# Mutating an antibody Fv against a STAS/SEC14 domain-containing protein

The target is a STAS/SEC14 domain-containing protein from Cytophagales.

Target sequence: MPHTLINSFGKPYLITEWDEANQWLYNRWMGLLSTENVIQGAVEGLNLMQQTGATAILNDNREVTGSWNQANEYLAQEWMPRAVALGLRRFAHVLAPGIFAQMSAEQLHVHVGSQFEMQLFNDLDTARQWLQAARLATSA

Starting Fv, numbered sequentially along each chain: VH: QVQLVQSGAEVKKPGASVKVSCKAFGYTFTGYFIHWVRQAPGQGLEWVGWINPKNGNTRYAQKFQGRVTMTRDTSISTAYMELSRLRSDDTAVYYCARAWIPLFDGFDSWGQGTMVTVSS VL: DIQMTQSPSSVSASVGDRVTIACQASQYILNFLNWYQQRPGKAPQLLIYKASSLQSGVPSRFSGSGSGTDFTLTINSLQPEDFATYYCQQSLKTPLTFGGGTKLEIK

Computed backbone of the complex, before any changes:
Amino acid sequence: MPHTLINSFGKPYLITEWDEANQWLYNRWMGLLSTENVIQGAVEGLNLMQQTGATAILNDNREVTGSWNQANEYLAQEWMPRAVALGLRRFAHVLAPGIFAQMSAEQLHVHVGSQFEMQLFNDLDTARQWLQAARLATSA
Amino acid sequence: QVQLVQSGAEVKKPGASVKVSCKAFGYTFTGYFIHWVRQAPGQGLEWVGWINPKNGNTRYAQKFQGRVTMTRDTSISTAYMELSRLRSDDTAVYYCARAWIPLFDGFDSWGQGTMVTVSS
Amino acid sequence: DIQMTQSPSSVSASVGDRVTIACQASQYILNFLNWYQQRPGKAPQLLIYKASSLQSGVPSRFSGSGSGTDFTLTINSLQPEDFATYYCQQSLKTPLTFGGGTKLEIK
């Protein structure tokens, strides 16, 4: 069942759901994201990982505008260690069209290092294929 | 029946090191972070750092960086904190405590504390 | 670092009174605020997590409220066993930080 997070203006900024068929969390982010929005959404993602056992995240930023780079320090220092502890192995990030959102994702990617596998994609279908291929490889 | 049992009191001279143990009972050791918190006599609580027992990763408060090492042995469900180059203001009760990984939902079980006294 | 300021530093009250303890964070911490009780000579015990969630086994006379930067612990109908020091603690960012404590003395 999808979970919807709403900002202080009453607009949705994250819809997150467990994709049981594909065994990943699907995050659809939208709009201009404050640091507080990113933190709250990241925490909701950890709750869902605990509940579902998900080891993969499909992070869809196609509707995101502007920079969210100001949240990257929190994601690196606080979110990543918890996500790893819960078993995160793969993070597929579908890029927003704007340069500042893309730069935010590139900075997040730098922080990941070798903790888990993160890939940036220009479209959702390619990101889904990457996660599906990875799942089949590890089930052997 | 969750329980954290710590090693006994220690008396050390300035410049020495101390290693405190924390043995976990009644839960899955690798499912919770272990935090270390200290309390000087008559003072409040101060966070030292955490260890993820599953993979051994750590995070330390900046004031302890370079002097503290946290380790664990998952085969005996035990966490350790070693503090080096001790000085008199390190005199405190050192607690281990566990926290649920996803949310940092508070320290829901604490060890009994280990008094470390640093004196000449 | 996020500084946590508790007030008052001490309070004297009678059995049956309502007591409130305030905690203020130097930065917005959402609802990532925990409350602990520490009796003399004992380890702290978790009372409330995520600002308002009561830990299992904690009496219902304890409650927490607040979000953002301003938080309150309330004890309704104070009991003799509530003599202790109370600490708030933020759990949003490392280093995890505690308030300075509030000593509750029963008249």
């Amino acid at each position: 069942m999808p979970h919807t997070l709403i900002n202080s203006f009453g607009k949705p900024y994250l819809i997150t759901e467990w994709d049981e068929a594909n065994q990943w969390l699907y995050n659809r982010w939208m709009g201009l994201l404050s640091t507080e929005n990113v933190i709250q959404g990241a925490v909701e993602g950890l709750n869902l990982m605990q509940q579902t056992g998900a080891t993969a995240i499909l992070n869809d930023n196609r509707e995101v505008t502007g920079s969210w780079n100001q949240a990257n320090e929190y994601l690196a220092q606080e979110w990543m260690p918890r996500a790893v502890a819960l078993g995160l192995r793969r993070f597929a990030h579908v890029l927003a069209p704007g340069i500042f959102a893309q730069m935010s994702a590139e900075q997040l990617h730098v922080h990941v290092g070798s903790q888990f596998e993160m890939q940036l994609f220009n479209d959702l279908d390619t990101a889904r294929q990457w996660l599906q291929a990875a799942r089949l490889a590890t089930s052997a | 029946q969750v329980q954290l049992v710590q090693s006994g009191a220690e008396v050390k001279k300035p410049g020495a090191s101390v290693k405190v143990s924390c043995k976990a009972f009644g839960y899955t050791f690798t499912g919770y972070f272990i935090h270390w918190v200290r309390q000087a006599p008559g003072q409040g609580l101060e966070w030292v750092g955490w260890i993820n027992p599953k993979n051994g990763n750590t995070r330390y408060a900046q004031k302890f960086q370079g002097r503290v090492t946290m380790t664990r042995d998952t085969s005996i469900s035990t966490a350790y904190m070693e503090l080096s180059r001790l000085r008199s203001d390190d005199t405190a009760v050192y607690y281990c405590a566990r926290a649920w990984i996803p949310l940092f939902d508070g320290f829901d079980s604490w060890g009994q504390g280990t008094m470390v006294t640093v004196s000449s | 670092d996020i500084q946590m300021t508790q007030s008052p530093s001490s309070v004297s009250a009678s059995v049956g009174d309502r007591v409130t303890i305030a905690c203020q964070a130097s930065q917005y911490i959402l609802n990532f605020l925990n409350w602990y009780q520490q009796r003399p000579g004992k380890a702290p015990q978790l009372l409330i997590y995520k600002a308002s969630s009561l830990q299992s086994g904690v009496p219902s006379r304890f409650s927490g409220s607040g979000s953002g930067t301003d938080f309150t612990l309330t004890i309704n109908s104070l009991q003799p066993e509530d003599f202790a020091t109370y600490y708030c603690q933020q759990s949003l960012k490392t280093p995890l930080t505690f308030g300075g404590g509030t000593k509750l003395e029963i008249k």

Nothing here has been assayed, and all structures and effects on binding are a model's predictions.

## 1. VH P102V

What happens when valine replaces the proline in CDR-H3?

VH Pro102 rests against target Leu46, Gln50 and Leu86. The mutant is predicted to bind more weakly than its parent, the best design so far. Valine keeps those contacts and adds target Asn47, while VH Leu103 reaches target Val43. Since the extra contacts bring no benefit, proline may matter for how it shapes the loop.

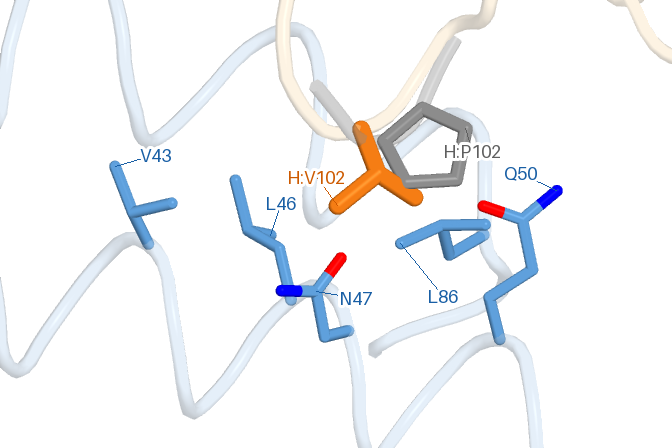
VH P102V, with the old side chain in gray, the new one in orange and target Val43, Leu46, Asn47, Gln50 and Leu86 in blue. Dashes in these pictures mark polar contacts in a single prediction; the text goes by what most predictions agree on, which may be fewer bonds.

## 2. VL T94Y

How does tyrosine compare with threonine in CDR-L3?

VL Thr94 lies against target Glu78 and hydrogen-bonds to it through both backbone and side chain. The predicted effect is strongly negative. The mutant cannot be placed reliably on the target, but tyrosine probably carries its hydroxyl too far out to reproduce threonine's close pairing.

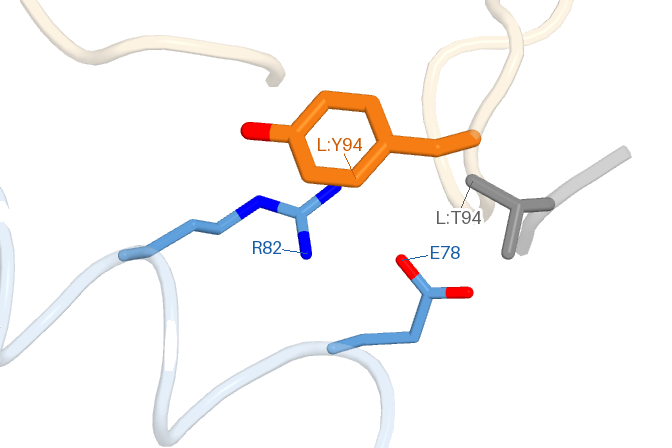
VL T94Y beside target Glu78 and Arg82.

## 3. VL L92I

Does the branching of this CDR-L3 side chain matter?

VL Leu92 touches target Tyr74. The change to isoleucine is predicted to be neutral, and the parent stays. Isoleucine retains that contact, adds a backbone hydrogen bond to the same tyrosine and reaches target Ile39, but VH Ile101 loses target Leu86. The gains and the loss may cancel.

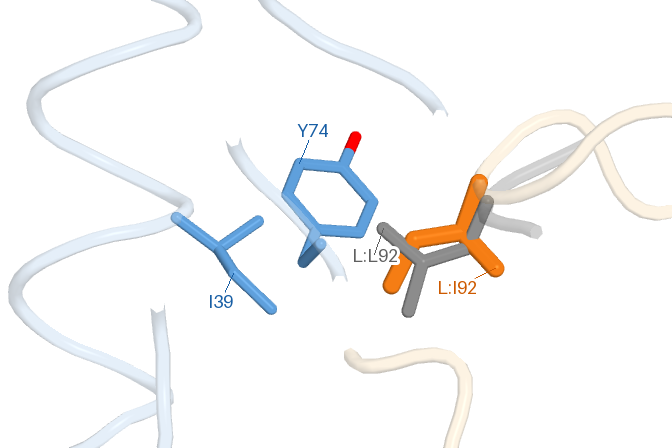
VL L92I with target Ile39 and Tyr74.

## 4. VH F33Y

What does adding a hydroxyl to this CDR-H1 ring do?

VH Phe33 sits against target Ala85. With tyrosine, the Fv is predicted to bind far worse. No dependable pose emerges to show why, though burying a hydroxyl without a hydrogen-bond partner is one possible cost.

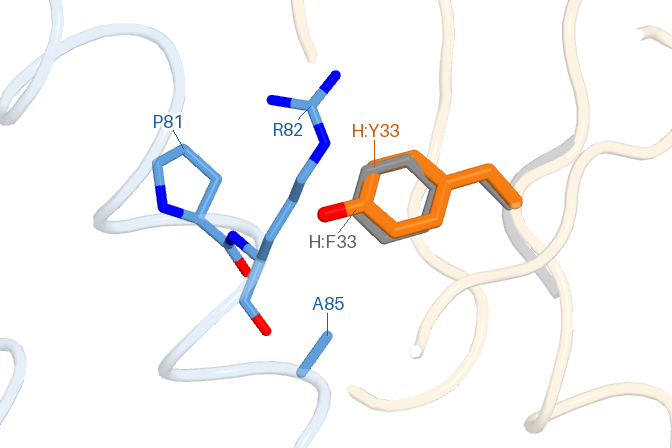
VH F33Y laid onto the parent's pose, near target Pro81, Arg82 and Ala85.

## 5. VH K54W

What if tryptophan takes the place of a lysine in CDR-H2?

VH Lys54 only grazes target Ala85. The mutation is predicted to weaken binding greatly. The mutant's placement is uncertain, so the reason is a guess: a rigid indole may not fit where a flexible lysine can bend toward solvent.

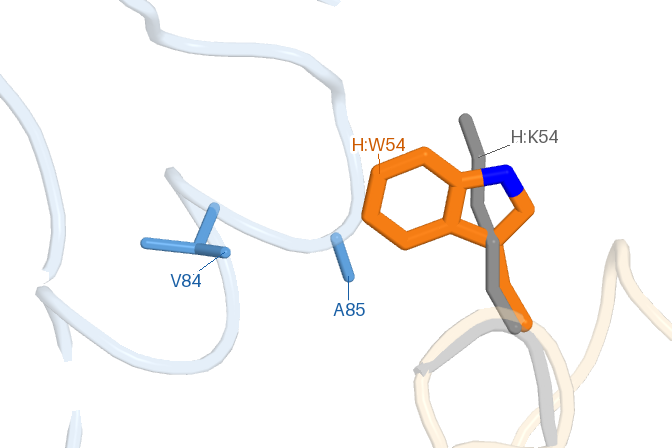
VH K54W overlaid on the parent's pose, beside target Val84 and Ala85.

## 6. VH P102Q

How does a polar side chain fare in place of the CDR-H3 proline?

Glutamine replaces VH Pro102, which contacts target Leu46, Gln50 and Leu86. This is predicted to be highly deleterious. There is no trustworthy pose to inspect, but the mutation plausibly both loosens the loop and puts an amide beside two nonpolar leucines.

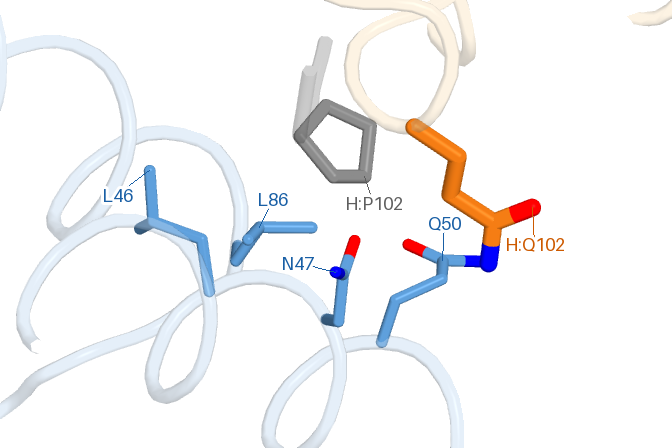
VH P102Q on the parent's pose, among target Leu46, Asn47, Gln50 and Leu86.

## 7. VH I101F

What does an aromatic ring do one residue earlier in the loop?

VH Ile101 nestles against target Arg82, Ala85 and Leu86. The phenylalanine mutant is predicted to bind much more weakly. The model finds no convincing arrangement for it, perhaps because the ring is too large for the space isoleucine occupies in this pose.

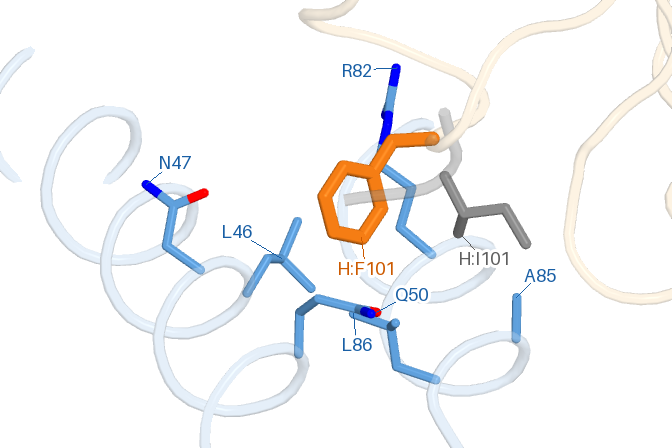
VH I101F laid onto the parent's pose, with target residues including Arg82, Ala85 and Leu86.

## 8. VL Y28W

Does a larger ring in CDR-L1 change anything?

VL Tyr28 has no lasting contact with the target. With tryptophan, predicted binding is about the same, so tyrosine is retained. The indole reaches target Glu36, and VH Arg59 gains a salt bridge to target Glu78. Both contacts may be too exposed to water to contribute much.

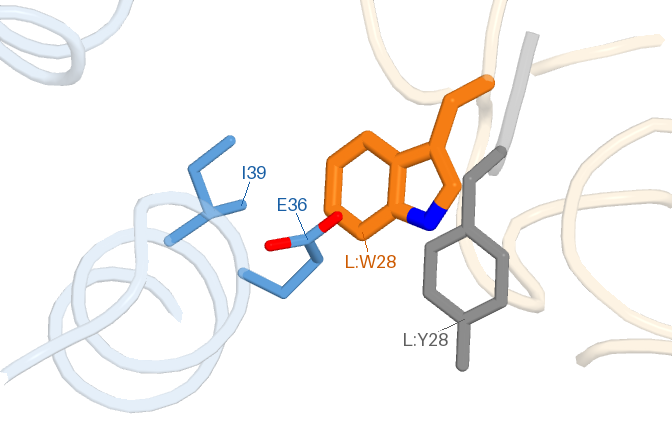
VL Y28W near target Glu36 and Ile39.

## 9. VH R59S

What follows from shortening the CDR-H2 arginine to serine?

VH Arg59 lies along target Gln77 and hydrogen-bonds to its backbone. The predicted effect is neutral, leaving the parent in place. Serine makes no consistent contact, which suggests that the arginine's interactions are worth little here.

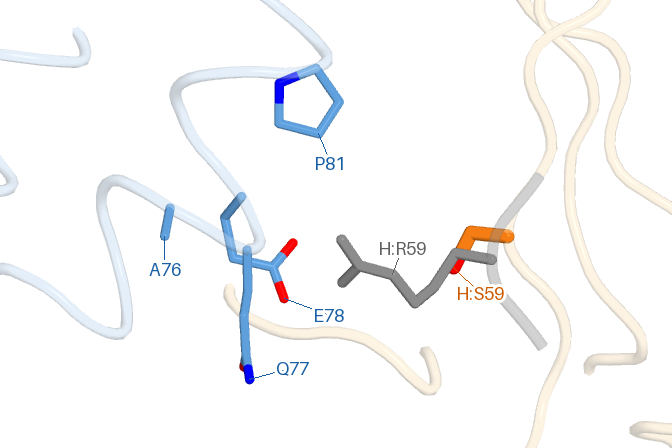
VH R59S with target Ala76, Gln77, Glu78 and Pro81.

## 10. VH A99E

What does a negative charge do near the base of CDR-H3?

VH Ala99 makes no regular contact with the target. The glutamate mutant is predicted to bind more tightly and becomes the parent. VH Glu99 forms a salt bridge with target Arg82, although VH Ile101 loses its contact with target Leu86. The likely gain is a charged partner for an arginine previously met by nonpolar side chains.

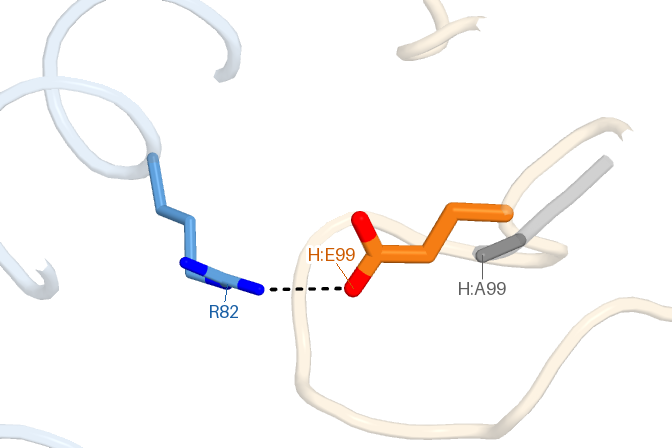
VH A99E and target Arg82.

## 11. VH I101F

How does phenylalanine fare at this position with VH Glu99 present?

In the new parent, VH Ile101 is modelled against target Gln50. The mutation is predicted to be neutral and is not carried forward. Phenylalanine touches target Gln51 instead, where it may have more room than beside target Ala85 and Leu86. The same mutation can thus fare differently in different parents.

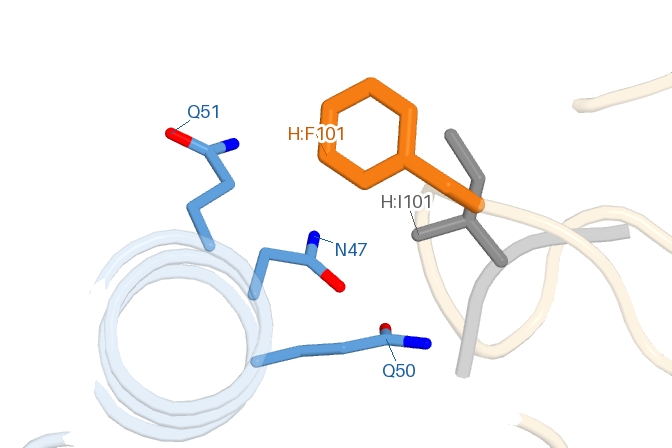
VH I101F near target Asn47, Gln50 and Gln51, with the parent laid onto the mutant's pose.

## 12. VH P102L

What about leucine in place of the CDR-H3 proline?

VH Pro102 now contacts target Arg82 and Leu86. Leucine is predicted to weaken binding sharply. It leaves both residues and meets target Asn47 instead. As valine, glutamine and leucine all fall short, proline's compact shape and constrained backbone seem to matter more than hydrophobicity alone.

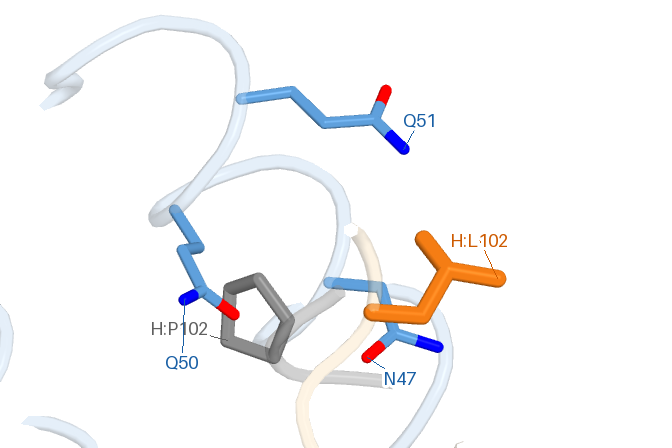
VH P102L near target Asn47, Gln50 and Gln51, with the parent overlaid on the mutant's pose.

## 13. VH E99L

What if the new glutamate becomes a nonpolar residue of similar size?

VH Glu99 holds the salt bridge to target Arg82. The predicted effect of leucine is negative, so glutamate stays. Leucine finds no stable partner, and a contact gained between VL Lys93 and target Tyr74 does not make up the difference. This points to charge, more than size, as glutamate's advantage over alanine.

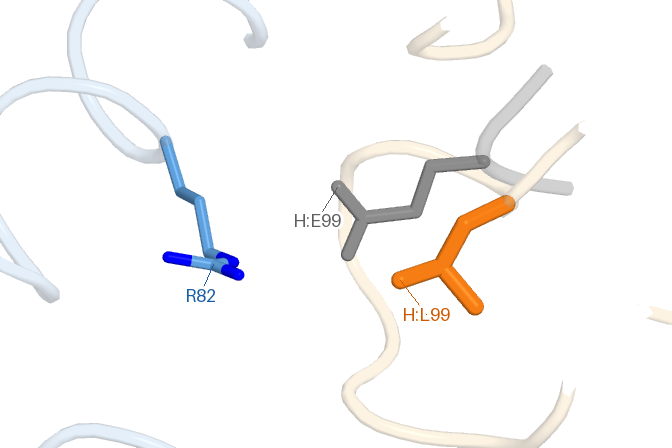
VH E99L beside target Arg82.

## 14. VL F32Y

How does the CDR-L1 phenylalanine respond to an added hydroxyl?

VL Phe32 leans on target Val43. The tyrosine mutant is predicted to bind about as well, and the parent is kept. The ring still meets the same valine, so the hydroxyl presumably has room but little to do.

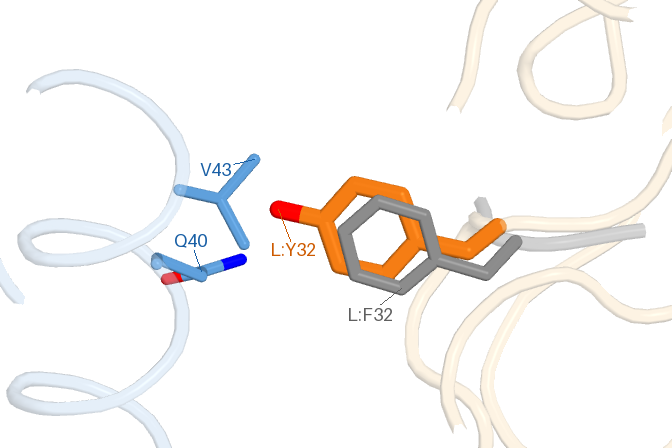
VL F32Y with target Gln40 and Val43.

## 15. VH F104D

What does a second acid near target Arg82 do?

Aspartate replaces VH Phe104, whose ring contacts target Val43 and Arg82. The mutation is predicted to be deleterious. Aspartate only brushes the arginine, and although VH Ile101 gains a backbone hydrogen bond to that residue, packing is lost between VH Trp50 and target Pro81 and between VL Thr94 and target Glu78. A short acid probably cannot fill the space that the ring leaves.

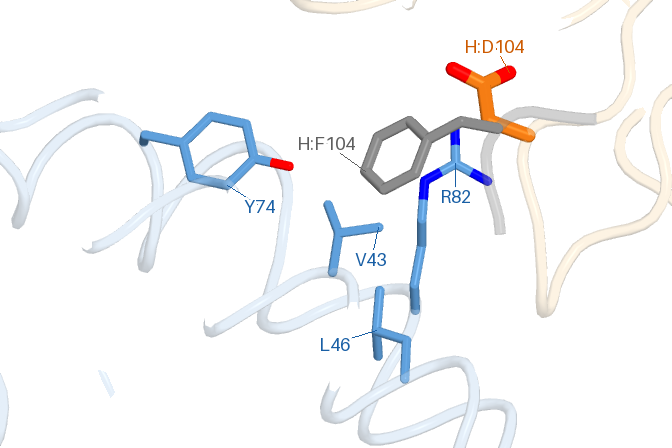
VH F104D among target Val43, Leu46, Tyr74 and Arg82.

## 16. VH L103R

How does arginine compare with leucine in CDR-H3?

VH Leu103 rests on target Asn47. The mutation is predicted to strengthen binding, and this mutant becomes the parent. Arginine itself only skims target Asn47 and Arg82. Elsewhere, VH Ile101 gains a backbone hydrogen bond to target Arg82 and regains target Leu86, while VL Leu92 reaches target Ile39. The benefit may be indirect, with a side chain that is comfortable in water letting its neighbours settle.

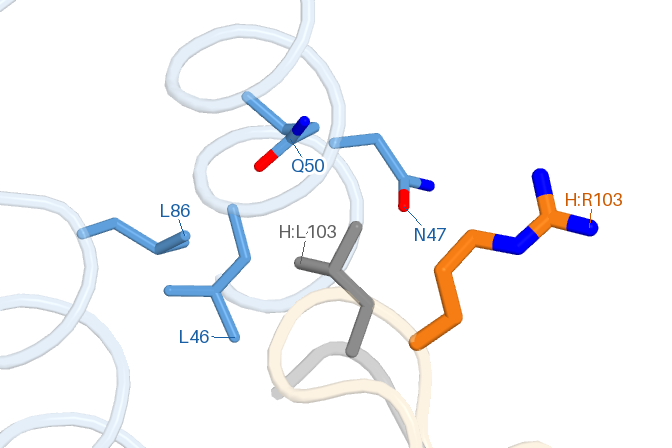
VH L103R near target Leu46, Asn47, Gln50 and Leu86.

## 17. VH I101F

What does phenylalanine do here with both VH Glu99 and VH Arg103 present?

VH Ile101 again lies against target Arg82, Ala85 and Leu86, now with a backbone hydrogen bond to the arginine. The mutant is predicted to bind far worse, and isoleucine stays. No reliable pose is found. Phenylalanine is costly in both parents that seat isoleucine on this patch, which suggests a snug fit there.

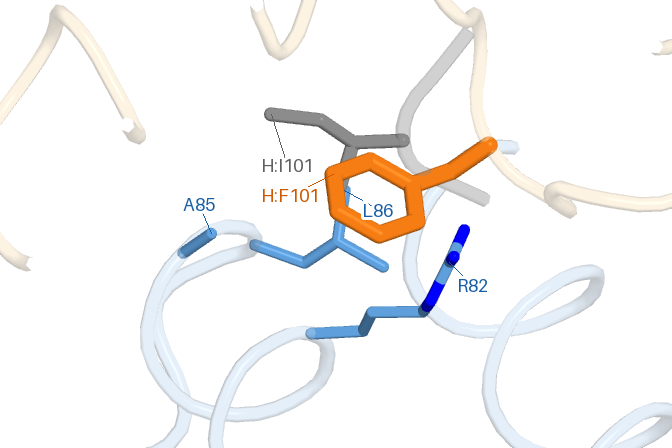
VH I101F laid onto the parent's pose, with target Arg82, Ala85 and Leu86.

## Which design comes out best?

The best design carries VH A99E/L103R with VL unchanged. It is predicted to bind far better than the starting Fv, and its interface is modelled with confidence.

Final sequence: VH: QVQLVQSGAEVKKPGASVKVSCKAFGYTFTGYFIHWVRQAPGQGLEWVGWINPKNGNTRYAQKFQGRVTMTRDTSISTAYMELSRLRSDDTAVYYCAREWIPRFDGFDSWGQGTMVTVSS VL: DIQMTQSPSSVSASVGDRVTIACQASQYILNFLNWYQQRPGKAPQLLIYKASSLQSGVPSRFSGSGSGTDFTLTINSLQPEDFATYYCQQSLKTPLTFGGGTKLEIK

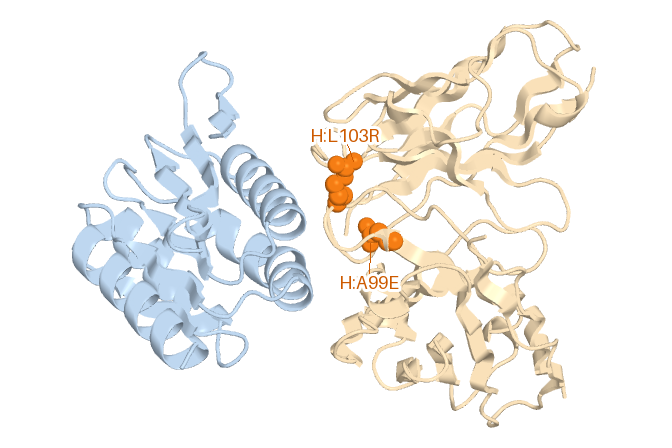
The whole complex, with the target in pale blue, the Fv in pale orange and the VH A99E/L103R side chains as orange spheres.

## What does this target want from a binder?

The predictions favor a CDR-H3 that meets this helical surface with both charge and close packing. That means an acid at VH 99 to pair with target Arg82, isoleucine at VH 101 against target Arg82, Ala85 and Leu86, and proline at VH 102 against target Gln50 and Leu86. The ring of VH Phe104 spans target Val43, Leu46 and Arg82. At VH 103, arginine is preferred to leucine despite making little direct contact.

On VL, they favor threonine at 94 for hydrogen bonds to target Glu78, leucine or isoleucine at 92 against target Ile39 and Tyr74, and phenylalanine or tyrosine at 32 over target Val43. VL 28 and VH 59 tolerate the mutations tried without gaining from them.

The predictions argue against replacing VH Pro102, removing the charge of VH Glu99 or trading VH Phe104 for a short acid. They also disfavor added bulk in the form of tyrosine at VH 33 or VL 94, tryptophan at VH 54, and phenylalanine at VH 101 when it faces target Ala85 and Leu86.